The target, a Micromonospora protein of the polyketide cyclase/dehydrase/lipid transport family, had this sequence: MEVRGRWWNGSWGRMARRDIWLLSDGRLWKVRGRHGGDGGLQVSYDFTDEGSARKMVDRMMKTSAGTWRDLTEAVQQEANRRRAH

The starting binder, an antibody Fv, had this sequence: VH: EVQLLESGGGLVQPGGSLRLSCAASGFNIRYSIVSWVRQAPGKGLEWVSSIVDKEGIMYYADSVKGRFTISRDNSKNTLYLQMNSLRAEDTAVYYCARMPINEEEIELNFDVWGQGTTVTVSS VL: QAVLTQPASLSASPGASASLTCTLRSGFNVGRYDIYWYQQKPGSPPQYLLRYFSDSDKQQGSGVPSRFSGSKDASANAGILLISGLQSEDEADYYCMIVGDDDFVFGGGTKLTVL

Predicted structure:
Amino acid sequence: MEVRGRWWNGSWGRMARRDIWLLSDGRLWKVRGRHGGDGGLQVSYDFTDEGSARKMVDRMMKTSAGTWRDLTEAVQQEANRRRAH
Amino acid sequence: EVQLLESGGGLVQPGGSLRLSCAASGFNIRYSIVSWVRQAPGKGLEWVSSIVDKEGIMYYADSVKGRFTISRDNSKNTLYLQMNSLRAEDTAVYYCARMPINEEEIELNFDVWGQGTTVTVSS
Amino acid sequence: QAVLTQPASLSASPGASASLTCTLRSGFNVGRYDIYWYQQKPGSPPQYLLRYFSDSDKQQGSGVPSRFSGSKDASANAGILLISGLQSEDEADYYCMIVGDDDFVFGGGTKLTVL
């Protein structure tokens, strides 16, 4: 599945850090959340359409503290760079 | 080749201003977290400031808040540090450094460093 | 009081091991922090060595020999950098770092001398 969205709540520390992914293969859409950075508690939700998946992303961001940062372009540019090699 | 090159250091009087530059090559600073870390003569490392995105998400050490401003020009692939109201304790070698972002993680290590530029604040 | 405390110097013989400590101030629990380690040789910028959170959650820096490893001593509230099989090129300053919610904090550094 490819990364279609990537967000982070602007906190560096393990206890406060939150991360969100939106993933898709074009048919299935997956929203993944992680609390506490690498190795932290993860949750995952599956959807059959992009709109419903993005509504879940919005809900997760609204129920979490912090100022969310959109890292989607950075992650996609890095993925494209790696594939070209 | 991933490289960072600082410039703009020099001698300046207390209360003065100086602007440092850090030219990046081999990667796009837009897609990394870029930072300034300084080291006073004979002393340890001190984080100064980081910038995450162009929309002004900037982080500062308490010792420099209100006096220093981090910025970048993505079209020039260059990081800046505007230093105002300089003090003797700001005397240091100033490094720029990178923390990469990938699909799975924001890596919080400084994996690429420049060679540094020296700022001396003295009467 | 400094957030991270490192001994100013440490000496060890070639081929031996050195254990460099990074002690967190009271109010910080080492079990809750990633401990990052950097090496700096005279006249050069620092280089990233490794990160340690737990035995199952750690990272070796690119090209860093496996004789460098991290651990924690919970009773001392400290991160530890272990360097085994010491070589003369390991003579350097070593810095620990933690990441707070919106900042990065370095220790004062340890000068390792290989005699």

The site comprised a target loop from G10 to R17, neighbouring strand residues including W8, W21 and R34, and a second loop, T67 to L71, leading into a helix that displayed E73 through R82. Binder residues are marked HC for the heavy chain or LC for the light chain, and unmarked residues belong to the target. Numbering is sequential along each chain and follows no antibody scheme. All structures and binding outcomes described here were computed, not measured.

The first design carried HC L108M, in CDR-H3, where the leucine rested against W12. With this substitution, the predicted association with the target seemed to hold. The methionine reached W8 and R17 as well as W12, HC S50 met W12, and the backbone of HC I106 formed a hydrogen bond to R17. These added contacts brought no evident advantage, and the starting design remained the running best.

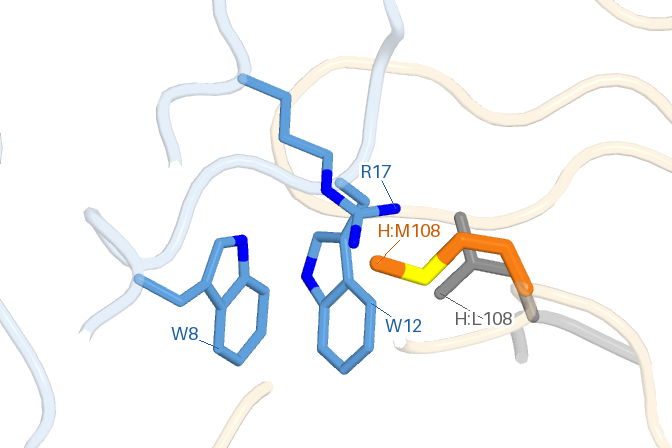
HC L108M is shown with W8, W12 and R17, with the old side chain in gray, the new one in orange and target residues in blue. Here and below, any dashes link polar atoms that lie close in one sampled model; only those that persist from model to model count as bonds in the text.

HC N28E altered a CDR-H1 asparagine that had no consistent contact with the target. The computed affinity scarcely moved. The glutamate found no partner either, which probably explained the indifference, although the salt bridge from HC R30 to E73 and the contact of LC R32 with M15 both disappeared. The substitution was not kept.

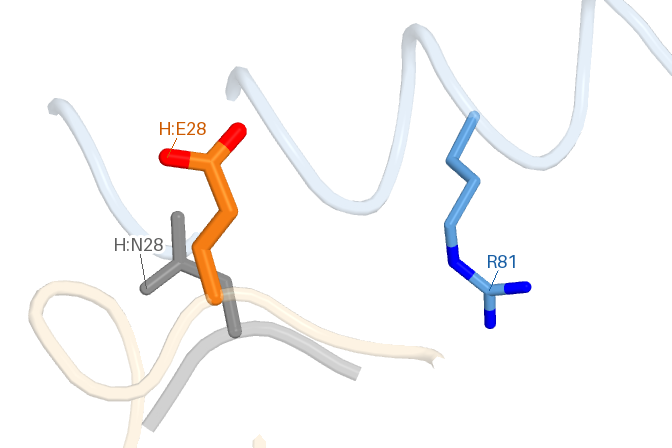
HC N28E is shown with target R81.

The next design combined HC E104S, HC I106Q and LC F53E. The glutamate had grazed R6, W21 and R34, the isoleucine had lain against W8 and L71, and the phenylalanine against R14. Modelled binding dropped steeply, and the design was set aside. The complex could not be placed reliably, so no new contacts could be read. A polar amide between W8 and L71 was one plausible cost and the loss of the ring beside R14 another, but their effects could not be separated.

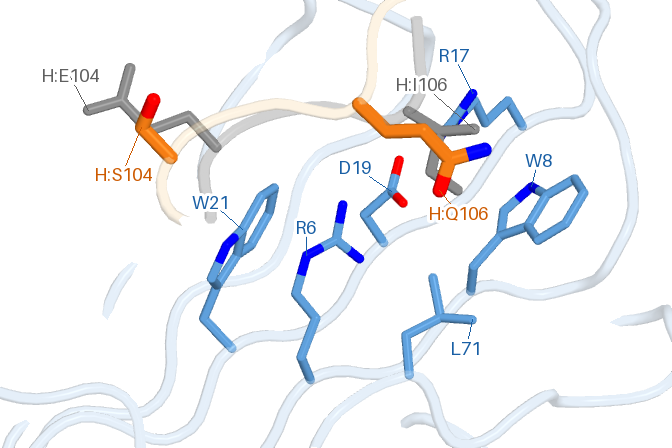
HC I106Q and HC E104S are shown with R6, W8, R17, D19, W21 and L71.

HC I101V was paired with LC D57S. The isoleucine had made marginal contact with V75 and E78, while the aspartate formed a salt bridge with R14 but also lay near the acidic D38. Benchmarked against the running best, the variant ranked higher for predicted binding, and both substitutions were carried forward. The serine hydrogen-bonded to R14 and to both the side chain and backbone of D38, whereas the valine still only brushed the helix. Elsewhere, HC V52 and HC I106 gained contacts, and HC R30 and LC R32 lost theirs. A neutral hydroxyl may have suited the adjacent opposite charges better than a carboxylate, though the serine was not tested alone.

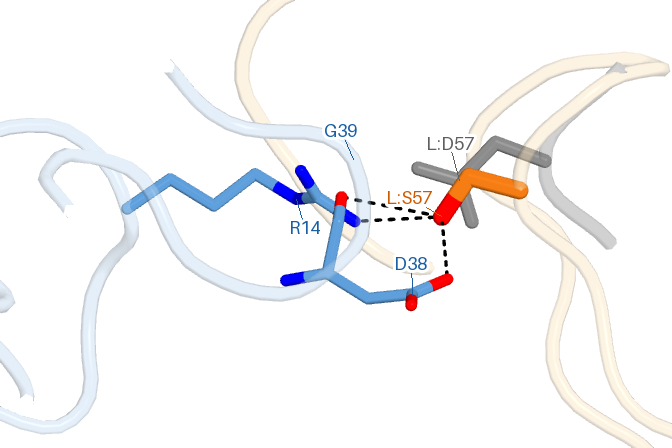
LC D57S is shown with R14, D38 and G39.

LC V99A shortened a CDR-L3 side chain that touched W12. With this single substitution, the modelled association seemed to improve, and the design became the running best. The alanine still touched W12, and the contacts offered no explanation for the gain. Possibly the smaller group let the indole ring settle more comfortably.

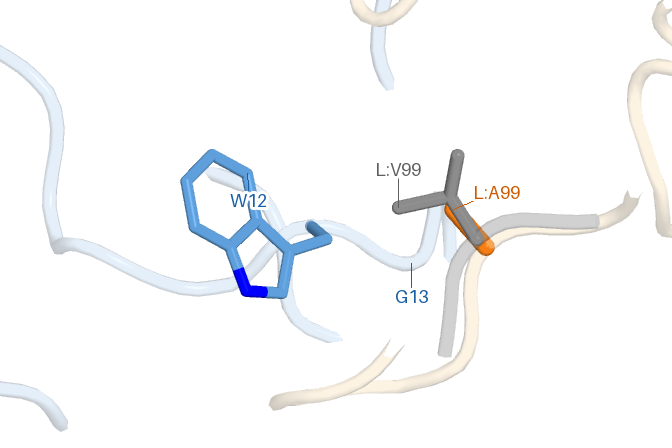
LC V99A is shown with W12 and G13.

HC N102T and LC F53Y changed an asparagine at the fringe of V75, E78 and R82, and the phenylalanine against R14. Under this pair, predicted affinity stayed about level, and neither was kept. The threonine remained peripheral, and the tyrosine preserved the packing on R14, suggesting that either ring could serve. A salt bridge appeared between HC R98 and E78, while one between HC E104 and target R32 was lost.

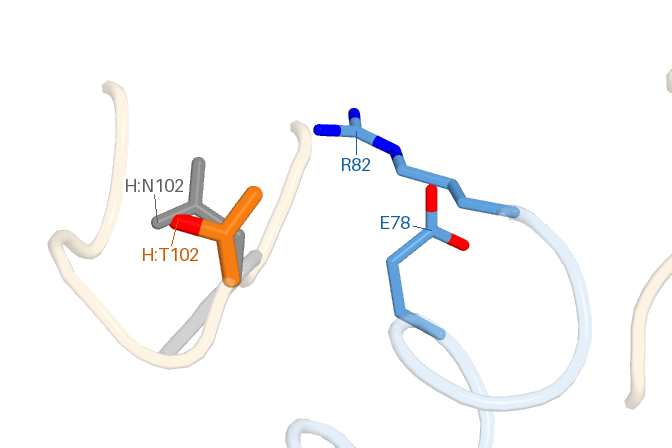
HC N102T is shown with E78 and R82.

LC D34A and LC F53Q replaced two partners of R14, the aspartate that paired with its charge and the ring that lay against it. Binding fell sharply in the prediction, and the running best stood. No dependable bound arrangement emerged. Arginine is well accommodated by a carboxylate and an aromatic face, and removing both probably left R14 poorly held.

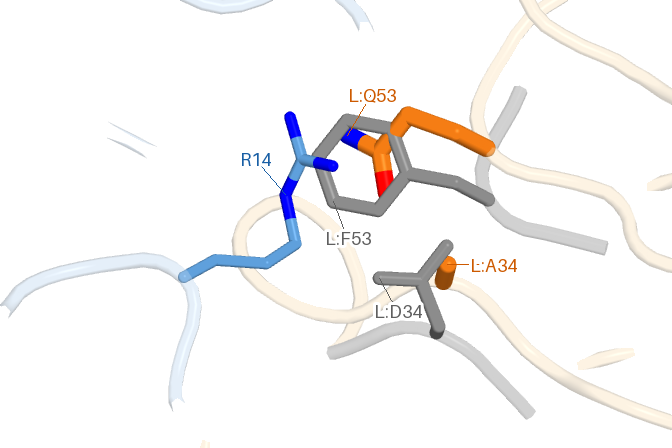
LC F53Q and LC D34A are shown with R14.

HC N28H returned to the CDR-H1 asparagine, which by now lightly touched Q77. Against the running best, the variant ranked about equally for computed binding and was not retained. The histidine packed against Q77, while HC E104 lost its salt bridge to target R32. Together with the earlier glutamate, this suggested that the side chain at this edge position mattered little.

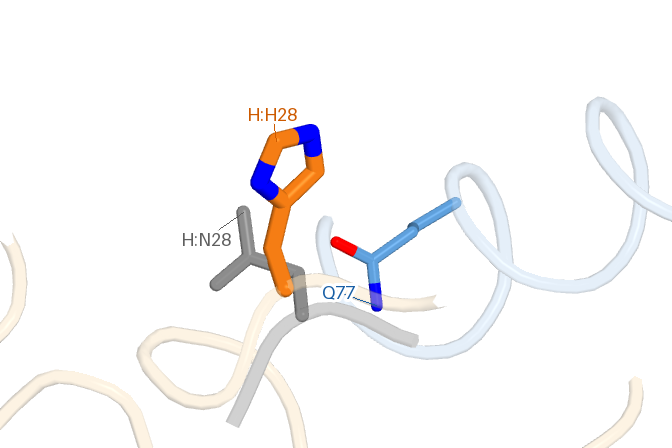
HC N28H is shown with Q77.

HC D53G was then combined with HC L108M. The CDR-H2 aspartate had only skirted R69, and the leucine lay on W12. With the two together, the predicted association appeared stronger, and both entered the running best. The methionine again spanned W8, W12 and R17, and the glycine just reached L71. HC S50 met W12, and HC S32 and the backbone of HC N28 hydrogen-bonded to Q77, although some contacts lapsed, including the bond from HC E103 to W21. Because the methionine alone had been neutral in the starting design, the gain may have needed the glycine or the substitutions adopted in between.

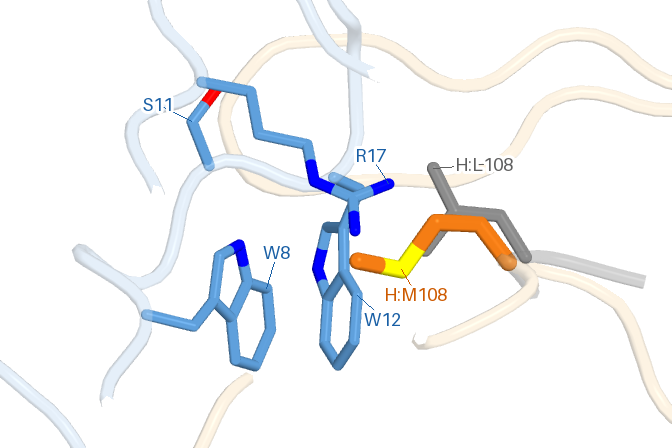
HC L108M is shown with W8, S11, W12 and R17.

The following design carried HC S50N, HC I57P and LC S57T. The original residues had, respectively, touched W12, rested on R69, and hydrogen-bonded to R14 and D38. Modelled affinity moved downward, and the design was discarded. The proline kept contact with R69, but the asparagine drew away from W12, and the threonine lay against D38 without the serine's hydrogen bonds. Both bonds to Q77 also vanished. The lost hydrogen bonds or the looser fit at W12 could each have accounted for the decline.

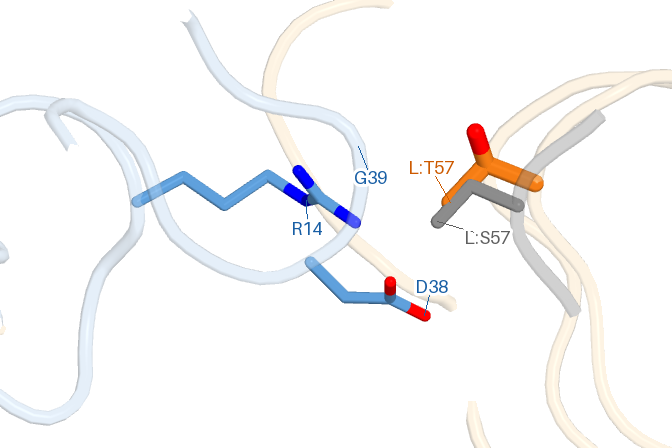
LC S57T is shown with R14, D38 and G39.

LC F104V exchanged a CDR-L3 ring that bordered W12 for a smaller, branched side chain. Binding dropped, according to the model, so the phenylalanine stayed. The valine still reached W12, but HC I33 and HC V52 no longer did, and HC M108 lost R17. The large ring had probably held the tryptophan against the heavy-chain side of its pocket.

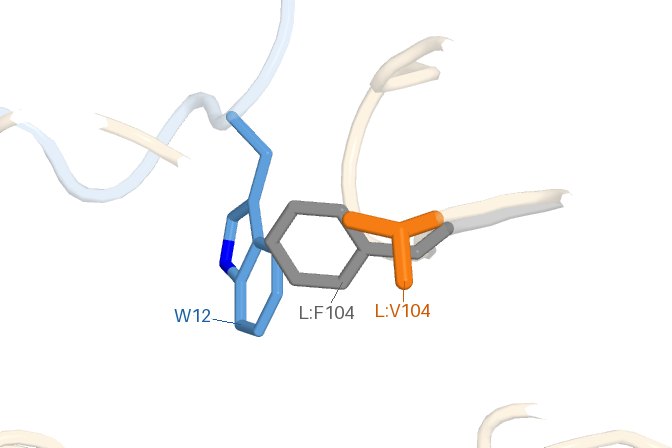
LC F104V is shown with W12.

HC Y59R came with LC A99G. The tyrosine had packed against W12 and R69 and hydrogen-bonded to R69 and the G10 backbone, while the alanine touched W12. Compared with the running best, this variant ranked lower for predicted binding and was dropped. The arginine placed a positive charge near R69 and kept none of the tyrosine's contacts. The glycine hardly reached W12, which also parted from HC I33 and HC S50. Charge repulsion and a slackened pocket were both likely contributors.

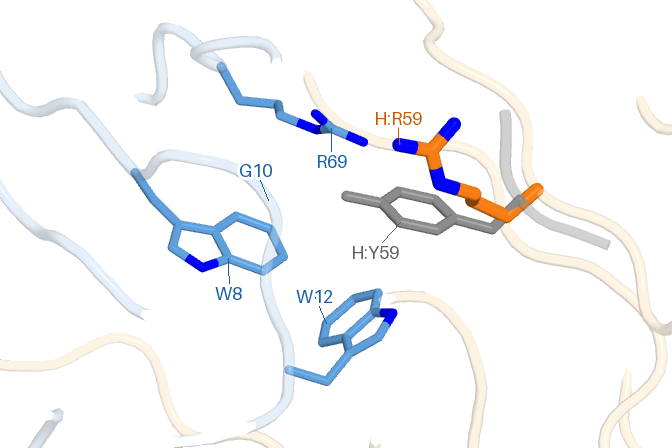
HC Y59R is shown with W8, G10, W12 and R69.

HC S32G, HC M99I and HC N102T were made together. The serine had hydrogen-bonded to Q77, the methionine had lain against W12, and the asparagine had hydrogen-bonded to R82. The computed association seemed to improve, and all three were carried forward. The glycine gave up the bond to Q77, the isoleucine kept W12, and the threonine packed against R82. In addition, HC V2 met R81, HC V101 met L71, and HC R98 formed a salt bridge with E78. Closer seating along the helix was a reasonable explanation, but no one substitution could be credited, and the threonine had earlier been part of a neutral pair.

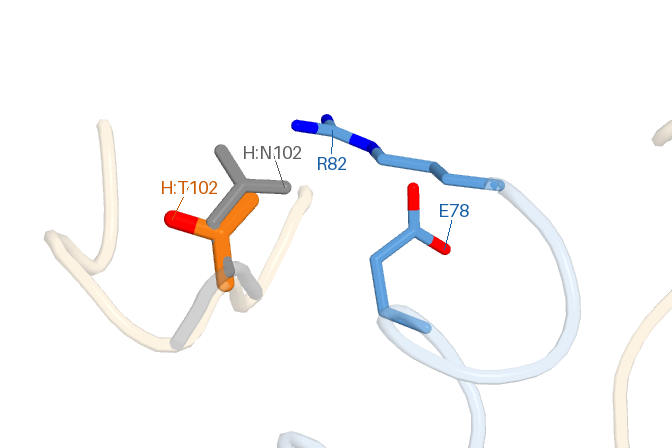
HC N102T is shown with E78 and R82.

HC Y31K and HC T102D put charges opposite the helix, where the tyrosine had covered E73, A74 and Q77 and the threonine had touched R82. Under these substitutions, predicted affinity declined, and neither was kept. The aspartate formed a salt bridge with R82, but the lysine lost Q77 and made no salt bridge with E73. Packing by HC V2, HC K54 and HC V101 was lost too. One new ion pair apparently did not repay the poorer surface fit.

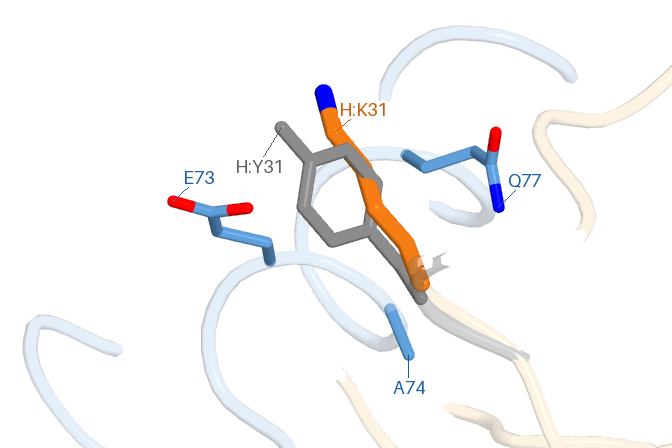
HC Y31K is shown with E73, A74 and Q77.

LC D102Q neutralized a CDR-L3 aspartate at the margin of W12. Binding held steady in the model, and the running best was unchanged. The glutamine only skimmed G10, S11 and W12, as might be expected at a tolerant rim position. New interactions from HC E104 to R82 and LC D101 to S11 may have offset contacts lost at L71, E78 and R81.

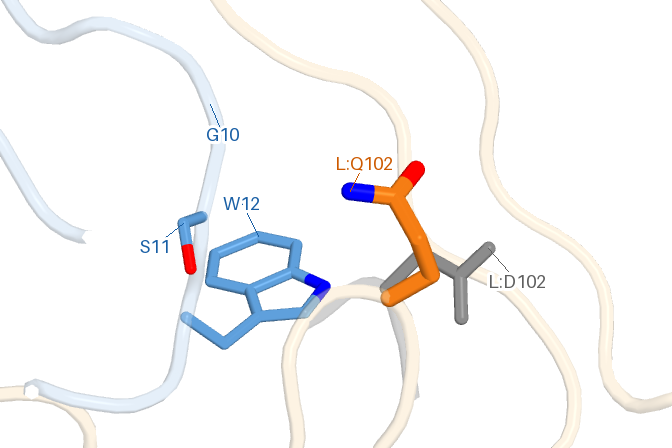
LC D102Q is shown with G10, S11 and W12.

HC F27S and HC V52W changed a phenylalanine in slight contact with Q77 and a valine nestled among W8, W12 and R69. Benchmarked against the running best, the variant ranked far lower for modelled binding and was rejected. The new tryptophan touched W8, R69 and L71 but not W12. Although HC W47 picked up W12, HC I99 lost it, and HC Y59 lost its bond to G10. The bulky indole probably distorted the pocket, though removing HC F27 could also have unsettled CDR-H1.

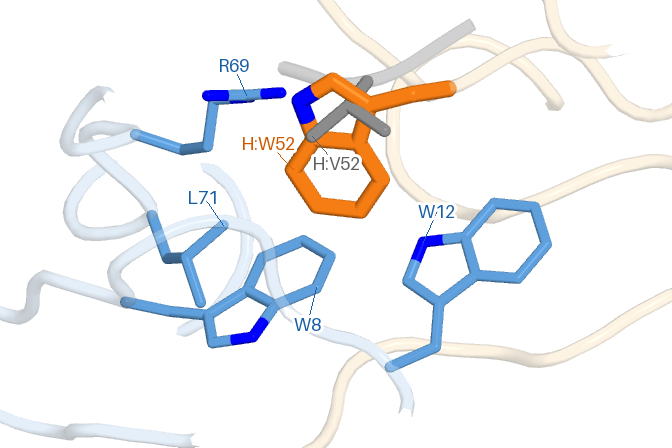
HC V52W is shown with W8, W12, R69 and L71.

HC E55G was combined with two reversions, HC T102N and LC S57D. The glutamate had hydrogen-bonded to the backbone of D70 despite their like charges, the threonine had rested on R82, and the serine had bonded to R14 and D38. With these substitutions, the predicted association seemed to deteriorate greatly, and none was adopted. The glycine made no lasting contact, the asparagine only grazed V75 and E78, and HC V2 and HC R98 lost their hold on the helix. The aspartate regained its salt bridge to R14 along with its closeness to D38. That repulsion probably added to the losses on the heavy chain.

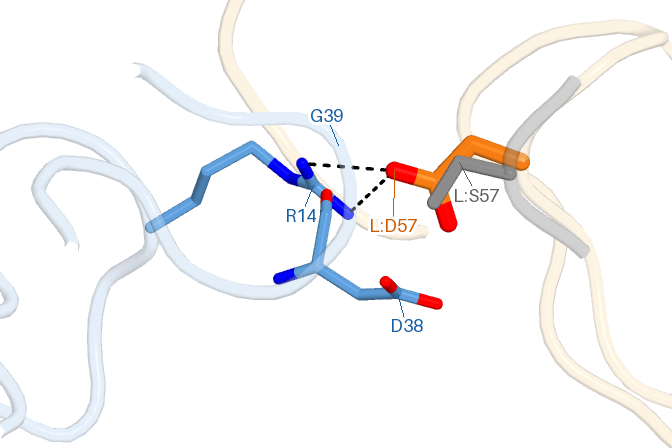
LC S57D is shown with R14, D38 and G39.

The best design overall carried HC S32G, HC D53G, HC M99I, HC I101V, HC N102T, HC L108M, LC D57S and LC V99A. It ranked far above the starting design for predicted binding, and its interface was modelled with confidence. Its sequence was: VH: EVQLLESGGGLVQPGGSLRLSCAASGFNIRYGIVSWVRQAPGKGLEWVSSIVGKEGIMYYADSVKGRFTISRDNSKNTLYLQMNSLRAEDTAVYYCARIPVTEEEIEMNFDVWGQGTTVTVSS VL: QAVLTQPASLSASPGASASLTCTLRSGFNVGRYDIYWYQQKPGSPPQYLLRYFSDSSKQQGSGVPSRFSGSKDASANAGILLISGLQSEDEADYYCMIAGDDDFVFGGGTKLTVL

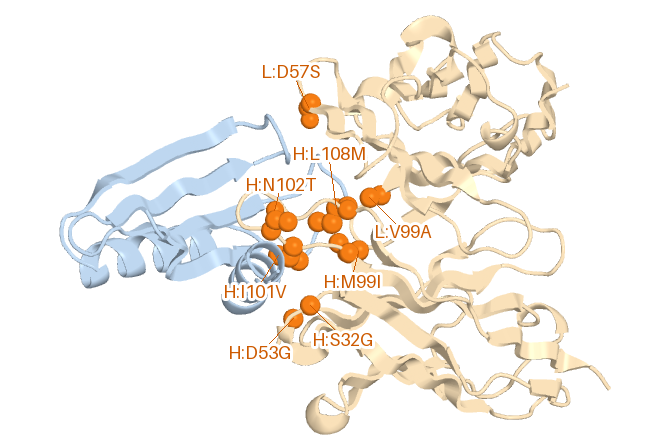
The whole final complex is shown with the target in pale blue, the binder in pale orange and the side chains that differ from the start as orange spheres.

Taken together, the predictions favored a close-fitting, largely hydrophobic pocket for W12, built from both chains. HC Y59 and LC F104 supplied aromatic walls, HC I33, HC V52, HC I99 and HC M108 supplied nonpolar packing, and the small HC S50 and LC A99 completed the lining. Beside this pocket, HC I106 covered W8 and L71, and the acidic HC E105 paired with R17 and R34. Around R14, the favored arrangement was a carboxylate at LC 34, an aromatic ring at LC 53 and a serine at LC 57 that could also bond to D38. Along the helix and its preceding loop, it was packing by HC Y31, HC V101 and HC T102, with salt bridges from HC K54 and HC R98.

The predictions disfavored shrinking LC F104. They also went against designs that crowded HC 52, made HC 106 polar, stripped R14 of its partners, or set like charges beside R69 at HC 59 or D38 at LC 57, although each of these was seen only alongside other substitutions. The substitutions tried at the rim positions HC 28 and LC 102 made little difference to predicted binding.